Editing a nanobody against a clostridial chorismate mutase

Our target is chorismate mutase from Clostridia: MRGIRGAISVEKNTRTAILENTSLLLKEMIANNKLSENDIISIFFTATDDLDEVYPAVAARQLGFADIPLLCYQEMKVKDSLEKCIRVLMFVDFDCALQEVKHVYLKKAKKLRPDLLNQENRLDKER

We start from this nanobody: EVQLVESGGGVVQPGGSLRLSCVASRINVSDHSMAWYRQTPGNQRDWLATIWRSGLQIYADSVKGRFTVSRDNAKNTVYLQMNSLRPEDTALYYCRDRNEGYWGQGTLVTVSS

This is the structural model for those sequences.
Amino acid sequence: MRGIRGAISVEKNTRTAILENTSLLLKEMIANNKLSENDIISIFFTATDDLDEVYPAVAARQLGFADIPLLCYQEMKVKDSLEKCIRVLMFVDFDCALQEVKHVYLKKAKKLRPDLLNQENRLDKER
Amino acid sequence: EVQLVESGGGVVQPGGSLRLSCVASRINVSDHSMAWYRQTPGNQRDWLATIWRSGLQIYADSVKGRFTVSRDNAKNTVYLQMNSLRPEDTALYYCRDRNEGYWGQGTLVTVSS
């Protein structure tokens, strides 16, 4: 079992902006890791307290994650931390001995992990 | 046993289009995640697109905006619509059942003038 991390910033606290950015983040995490739905065990979301118009997990339901457990949390408040940020922790169960997981940081959230190493390694495409 | 049979490959000019088909037997394509890959000589198979059981479509960056995966449940068939084809799209194209791990035989696409 492996954990895939992701984060994205949201420009406005609106239902539309939260759902569009969460959907974008989820799609990138899935594509970069070549996931099918049966690879995913669960998805956990956090949102900063300035994003309160909708649960990010609604975007996952709309994408068709009907059988995947989803849970949303409020991100711990830390001074001077990134505002309007959605984070994702995705637990997956596939043969990860054959590939590295690729973490995904988008928009302003790229500032959170400028030091990510080796996640840019080419994923095995299938033999 | 599951069988996947790709067809629709051929020779096409740059900028052209092709539609590949993958007909399945012994599974319902509506119940599985189905994917397309391609392979050039001497290289590993490259993932291109997946259609989830739910209908969610996910694409590799190299084909996003040009290729579309779809399915027709009544025909038990998965499609890959390929538009704006480039010489680097020349490859053997495979359909895969992501739930059971089965592969098709492949269909050859050649993009050249």
């Amino acid at each position: 079992m492996r954990g895939i991390r992701g984060a994205i910033s949201v420009e406005k606290n609106t239902r539309t902006a939260i759902l569009e950015n969460t959907s974008l983040l989820l799609k990138e995490m899935i594509a970069n890791n070549k996931l099918s739905e049966n690879d995913i065990i669960s998805i956990f979301f956090t949102a900063t307290d300035d994003l309160d118009e909708v649960y990010p997990a609604v975007a996952a339901r709309q994408l068709g994650f009907a059988d995947i457990p989803l849970l949303c949390y409020q991100e711990m408040k830390v001074k001077d931390s990134l505002e309007k940020c959605i984070r994702v922790l995705m637990f997956v169960d596939f043969d990860c001995a054959l590939q590295e997981v690729k973490h995904v940081y988008l928009k302003k959230a790229k500032k959170l992990r400028p030091d990510l190493l080796n996640q840019e390694n080419r994923l095995d495409k299938e033999r | 046993e599951v069988q996947l049979v790709e067809s629709g490959g051929g020779v096409v000019q740059p900028g052209g289009s092709l539609r590949l088909s993958c007909v399945a037997s012994r599974i319902n394509v509506s119940d599985h995640s189905m994917a397309w890959y391609r392979q050039t000589p001497g290289n590993q198979r490259d993932w291109l697109a997946t259609i989830w059981r739910s209908g969610l479509q996910i694409y590799a960056d190299s084909v996003k905006g040009r290729f579309t995966v779809s399915r027709d449940n009544a025909k038990n068939t998965v499609y890959l619509q390929m538009n704006s084809l480039r010489p680097e799209d020349t490859a053997l194209y495979y359909c895969r059942d992501r739930n059971e791990g089965y592969w098709g035989q492949g269909t050859l696409v050649t993009v050249s003038s």

The site is a patch of helices and loops, where the target's hydrophobic I30, A31, I40 and F65 lie beside its acidic E37, D39 and D67. At the outset, the binder covers it with CDR2, S33 of CDR1, R98 of CDR3, and framework residues W47 and K64. Numbering runs sequentially along each chain, with no antibody scheme.

All structures, and all verdicts on binding, are computed rather than measured. Each candidate is made from, and compared with, the best design so far, which we call the current lead.

We begin with S33T, W52H, Y59N and R96N. The binder's W52 rests against the target's I30, S36, E37, I40 and F65 and hydrogen-bonds to the L35 backbone. S33 hydrogen-bonds to target E37, Y59 grazes target A31, and R96 has no lasting contact. The modelled interface deteriorates sharply. No reliable pose emerges, perhaps because histidine cannot cover the surface that tryptophan does.

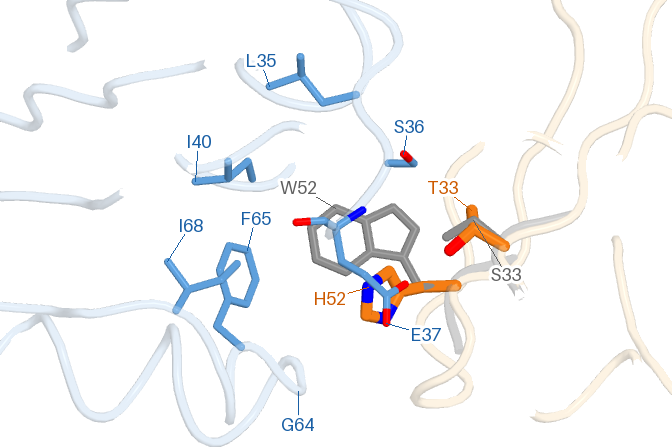
W52H and S33T overlaid on the earlier pose near target L35, E37 and F65, with old side chains gray, new ones orange and target residues blue. Each close-up shows one of several predicted models, with close polar atoms joined by dashes; the discussion ignores those that don't recur across predictions.

Next come R53G, S54N, Y59F and R96K. The binder's R53 forms salt bridges with target E37 and D67, and S54 lies against target G64. The result is a much poorer modelled interface. N54 gains hydrogen bonds to the target backbone at L63 and G64, but G53 keeps only a backbone bond to target E37, and S33 loses its hydrogen bond. The missing salt bridges probably outweigh the gains.

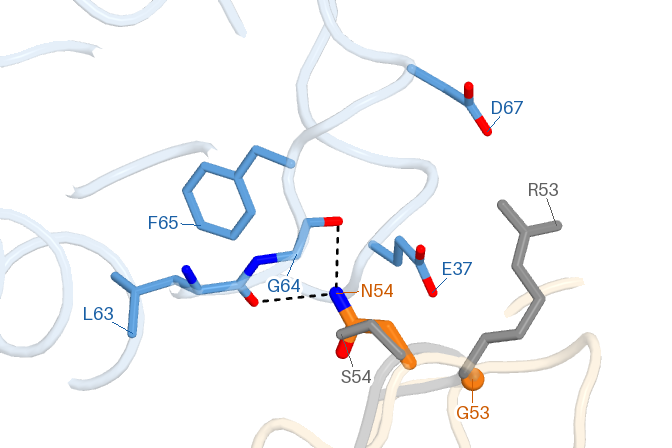
S54N and R53G beside target E37, L63, G64 and D67.

Now consider W52N, R98K and N99R. Besides the tryptophan, this replaces R98, which touches target S36, hydrogen-bonds to the K34 backbone and pairs with D39, and N99, which brushes target N38. The modelled interface deteriorates badly. The binder cannot be placed with confidence, and losing the large aromatic ring is one plausible cause.

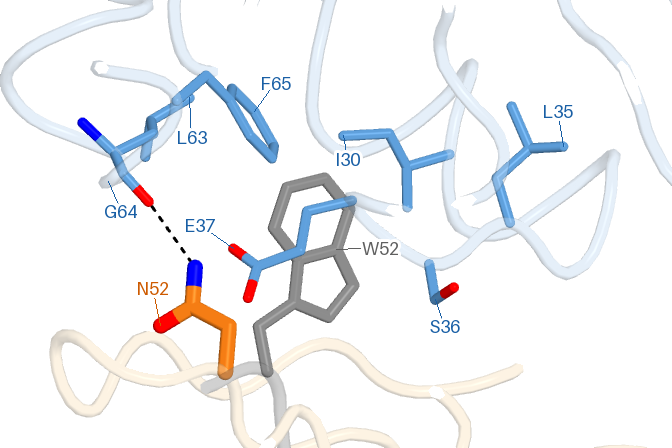
W52N among target I30, L35, E37 and F65.

Another candidate carries T50V, N99T and G101S. Of the old residues, only N99 reaches the target, lightly, at N38. The modelled interface improves, and all three edits enter the current lead. T99 hydrogen-bonds to target N38, V50 just reaches target L35, and S101 makes no stable contact. The new bond may explain the gain, though no edit is tested alone.

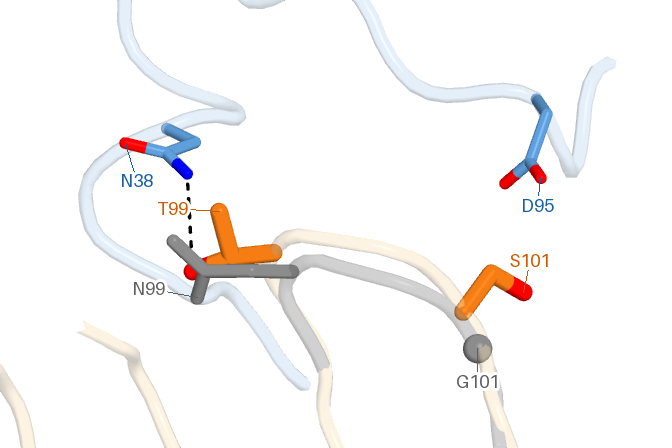
N99T and G101S with target N38 and D95.

We turn to I58L and S101T. In the current lead, I58 sits against the target helix at K27, I30 and A31, while S101 is unengaged. A large deterioration of the modelled interface follows. L58 loses target A31, and binder L56 comes away from target L63. Leucine branches farther from the backbone than isoleucine, so its shape may fit this helix poorly.

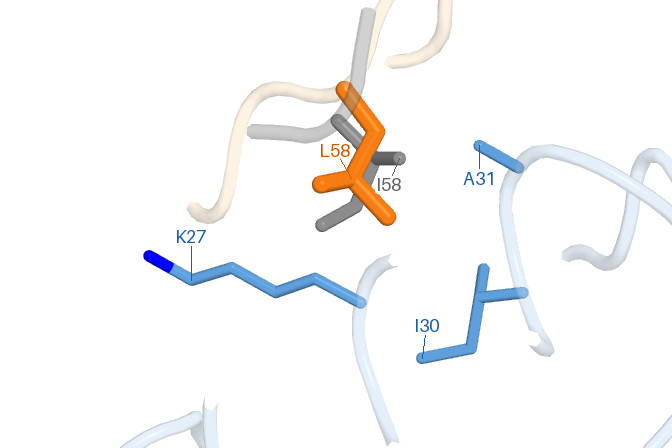
I58L against target K27, I30 and A31.

The pair D31N and I58V changes the same helix-facing isoleucine, along with a CDR1 aspartate that has no regular partner. Here the modelled interface improves, and we keep both edits. V58 holds target I30 and A31 but releases K27, and N31 gains no contact. A smaller beta-branched residue may sit more comfortably, or removing a negative charge may suit this acidic site.

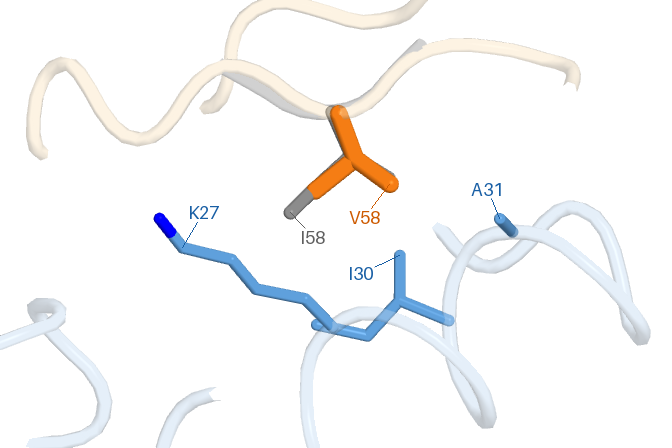
I58V against target K27, I30 and A31.

With W52K, R53N and S54A, we alter the tryptophan on the hydrophobic patch, the arginine pairing with target E37 and D67, and the serine on target G64. The modelled interface deteriorates severely, leaving no trustworthy pose. Giving up aromatic packing and the arginine's salt bridges together is the likely cost.

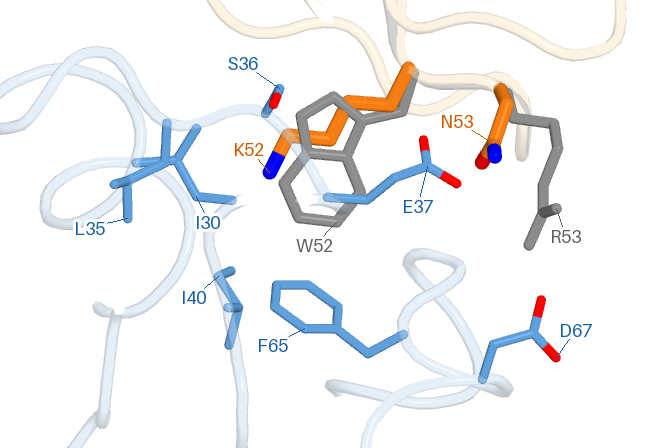
W52K and R53N overlaid on the earlier pose, near target I30, E37, F65 and D67.

Then we have V50T, Q57L and V58I. V50 skims target L35, Q57 has no consistent contact, and V58 meets target I30 and A31. This modelled interface is far worse. T50 grazes target S36 and I58 keeps the valine's partners, but binder L56 loses target L63, and binder K64 loses its salt bridge to target E28. A repulsion between binder D61 and that glutamate also disappears, suggesting that the binder shifts on the helix.

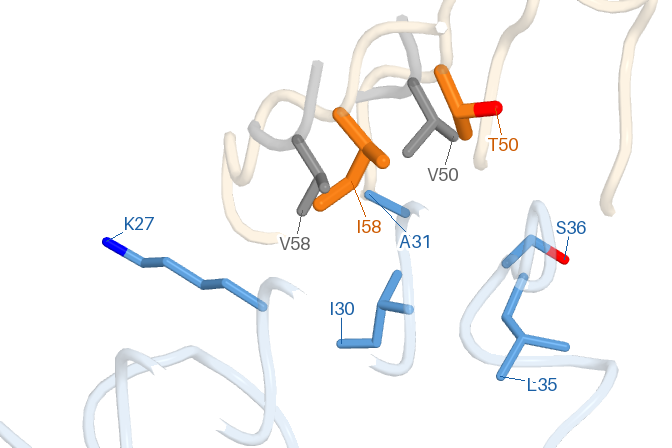
V58I and V50T with target I30, A31, L35 and S36.

What about R53N and L56T? The arginine bridges to target E37 and D67, and the leucine leans on target L63. The modelled interface deteriorates greatly, and the binder's placement becomes uncertain. Presumably these short, neutral, polar side chains replace neither the charge nor the hydrophobic contact.

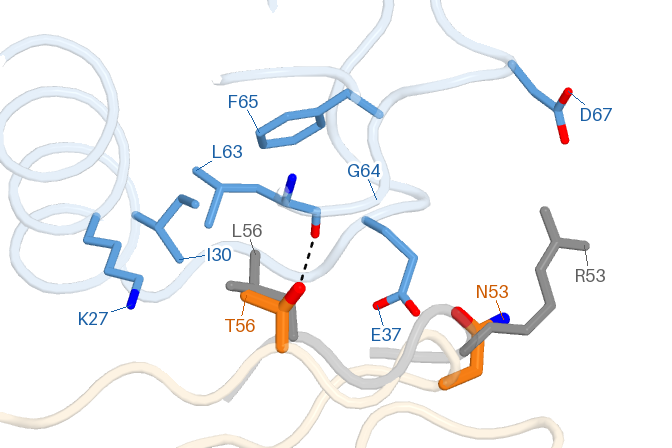
L56T and R53N near target E37, L63, F65 and D67.

The next candidate combines N28I and R98D. Binder N28 has no settled contact, whereas R98 engages target K34, S36 and D39. The modelled interface deteriorates. D98 still touches target S36, but the backbone bond and salt bridge are gone, which probably leaves target D39 without a countercharge.

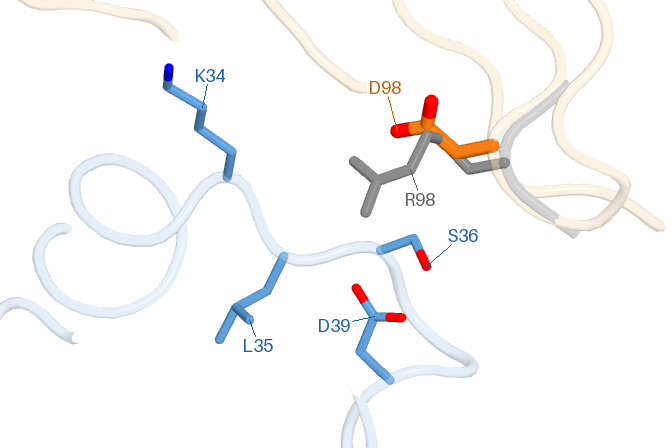
R98D beside target K34, S36 and D39.

Now take V58L, Y59Q, R98L and T99V. V58 and, faintly, Y59 meet the target helix around A31, while R98 pairs with target D39 and T99 bonds to target N38. We see a steep decline in the modelled interface, with no dependable pose. The new hydrophobic CDR3 side chains cannot make those polar bonds, and leucine at 58 may add to the trouble.

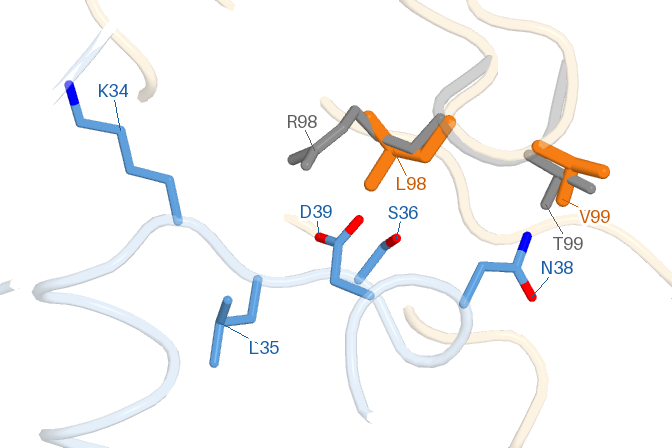
R98L and T99V overlaid on the earlier pose, near target K34, N38 and D39.

Another combination is L56I, V58I, R98K and T99N. The old CDR2 residues cover target L63, I30 and A31, and the CDR3 pair bonds to target K34, N38 and D39. The modelled interface deteriorates markedly. I56 adds target F65 and I58 adds target K27, but K98 lacks the salt bridge and N99 loses the hydrogen bond. Extra packing apparently cannot make up for them.

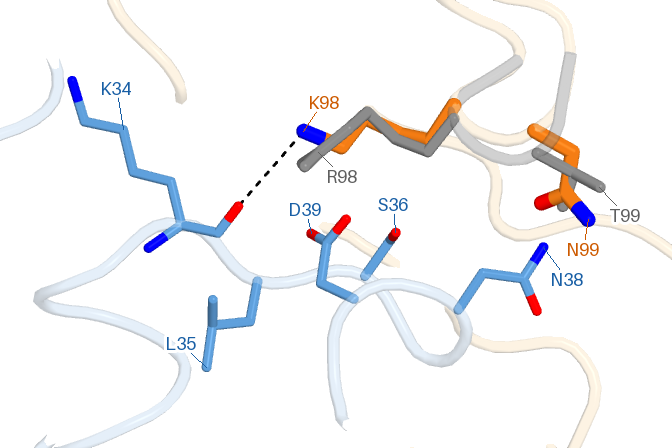
R98K and T99N beside target K34, S36, N38 and D39.

We move to S33G, S54N and R98D. S33 now lightly touches target S36 and E37, S54 rests on target G64, and R98 pairs with target D39. The modelled interface comes out much worse. N54 bonds to the target's G64 backbone, but G33 loses contact and D98 only skims the surface. The links from R53 to target D67 and from T99 to target N38 also vanish, suggesting a loosening across the loops.

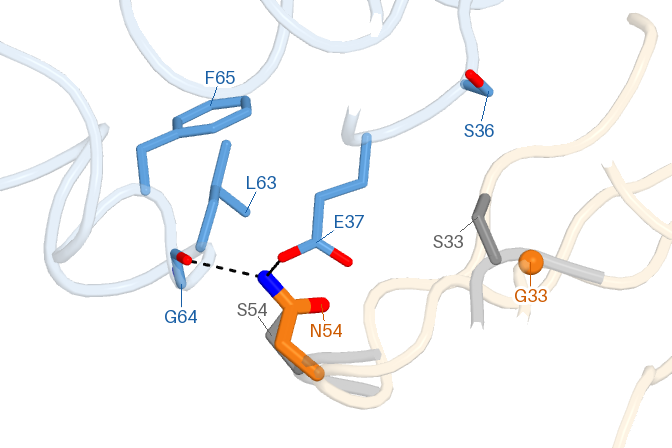
S54N and S33G with target S36, E37 and G64.

Consider V29I, H32R, R98D and E100R. Among the old residues, only R98 holds the target steadily, at K34, S36 and D39. The modelled interface improves, and this becomes the current lead. R100 takes over the salt bridge to target D39, and D98 replaces T99 in bonding to target N38. S33 also settles against target S36 and bonds to the E37 backbone. R98D appeared in two losing candidates, so it may be tolerated here because another arginine supplies the charge. I29 and R32 show no persistent contacts, leaving their contribution unclear.

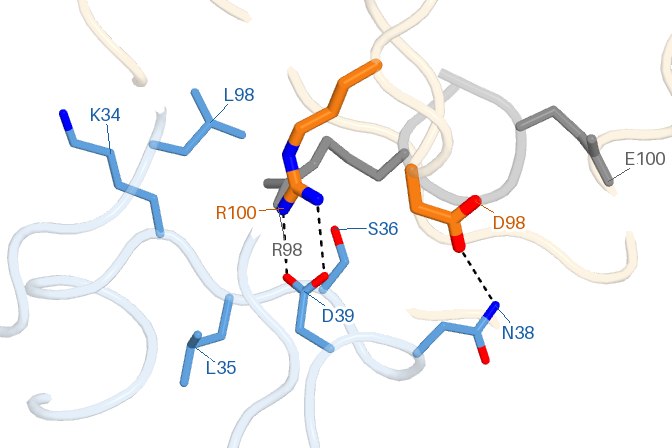
R98D and E100R near target K34, S36, N38 and D39.

Next are R53K and R100S, replacing the arginine that pairs with target E37 and D67 and the one that pairs with target D39. The modelled interface deteriorates. K53 keeps the D67 bridge but merely rests against E37, and S100 falls out of contact. Either lost charge pair could be responsible.

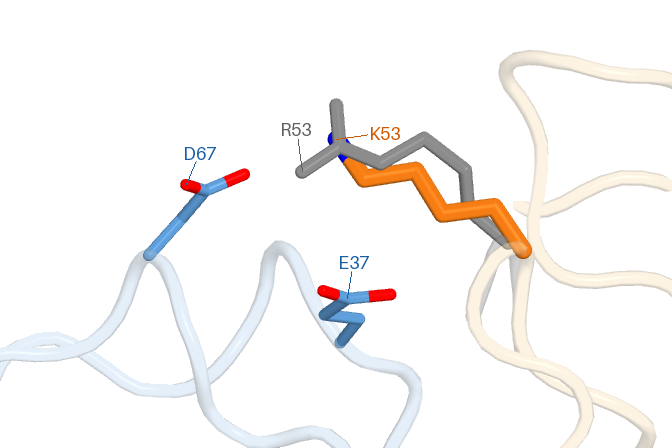
R53K with target E37 and D67.

Now we try S30R, R53K, D98R and R100E. Binder S30 has no stable partner, R53 pairs with target E37 and D67, D98 bonds to target N38, and R100 pairs with target D39. The modelled interface deteriorates heavily. R98 regains the target's K34 backbone and D39, but the N38 bond is lost, K53 lacks the E37 salt bridge, and R30 and E100 find no partner. Satisfying target D39 seems insufficient by itself, although the contacts do not fully explain so large a drop.

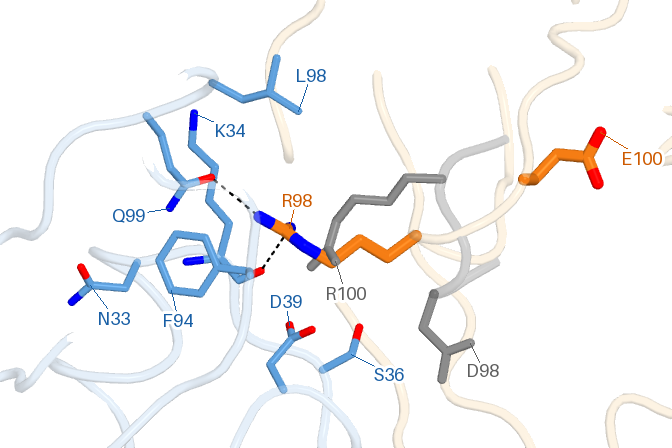
D98R and R100E near target K34, S36 and D39.

The best design overall carries V29I, D31N, H32R, T50V, I58V, R98D, N99T, E100R and G101S. Its modelled interface is confidently predicted and far better than the starting one.

Here is its sequence: EVQLVESGGGVVQPGGSLRLSCVASRINISNRSMAWYRQTPGNQRDWLAVIWRSGLQVYADSVKGRFTVSRDNAKNTVYLQMNSLRPEDTALYYCRDDTRSYWGQGTLVTVSS

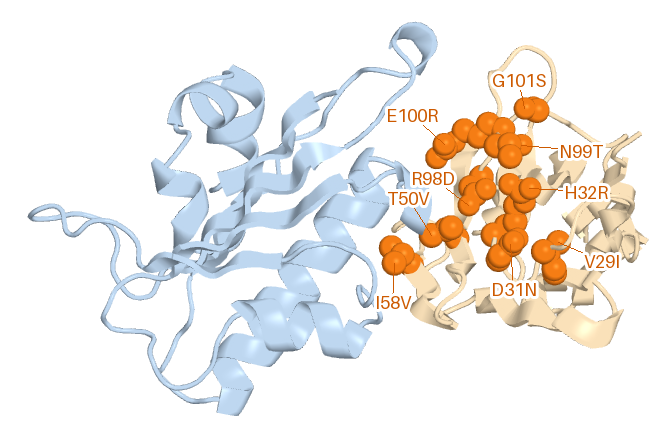
The final complex, with the target pale blue, the binder pale orange and side chains that differ from the start as orange spheres.

So what does this target want? Since edits always came in groups, the lessons for single positions are inferences. The predictions favor a large aromatic residue, W52, on the target's I30, I40 and F65, and an arginine, R53, reaching both target E37 and D67. Around these, they favor small serines at binder positions 33 and 54, hydrophobic L56 on target L63 and F65, and compact V58 on target I30 and A31. The framework's W47 and K64 also make contacts, but were never varied.

In CDR3, the predictions favor an arginine for target D39, from position 98 or 100, and a polar partner for target N38. They argue against replacing W52 or R53, treating lysine as equivalent to arginine, enlarging V58, or leaving target D39 unpaired.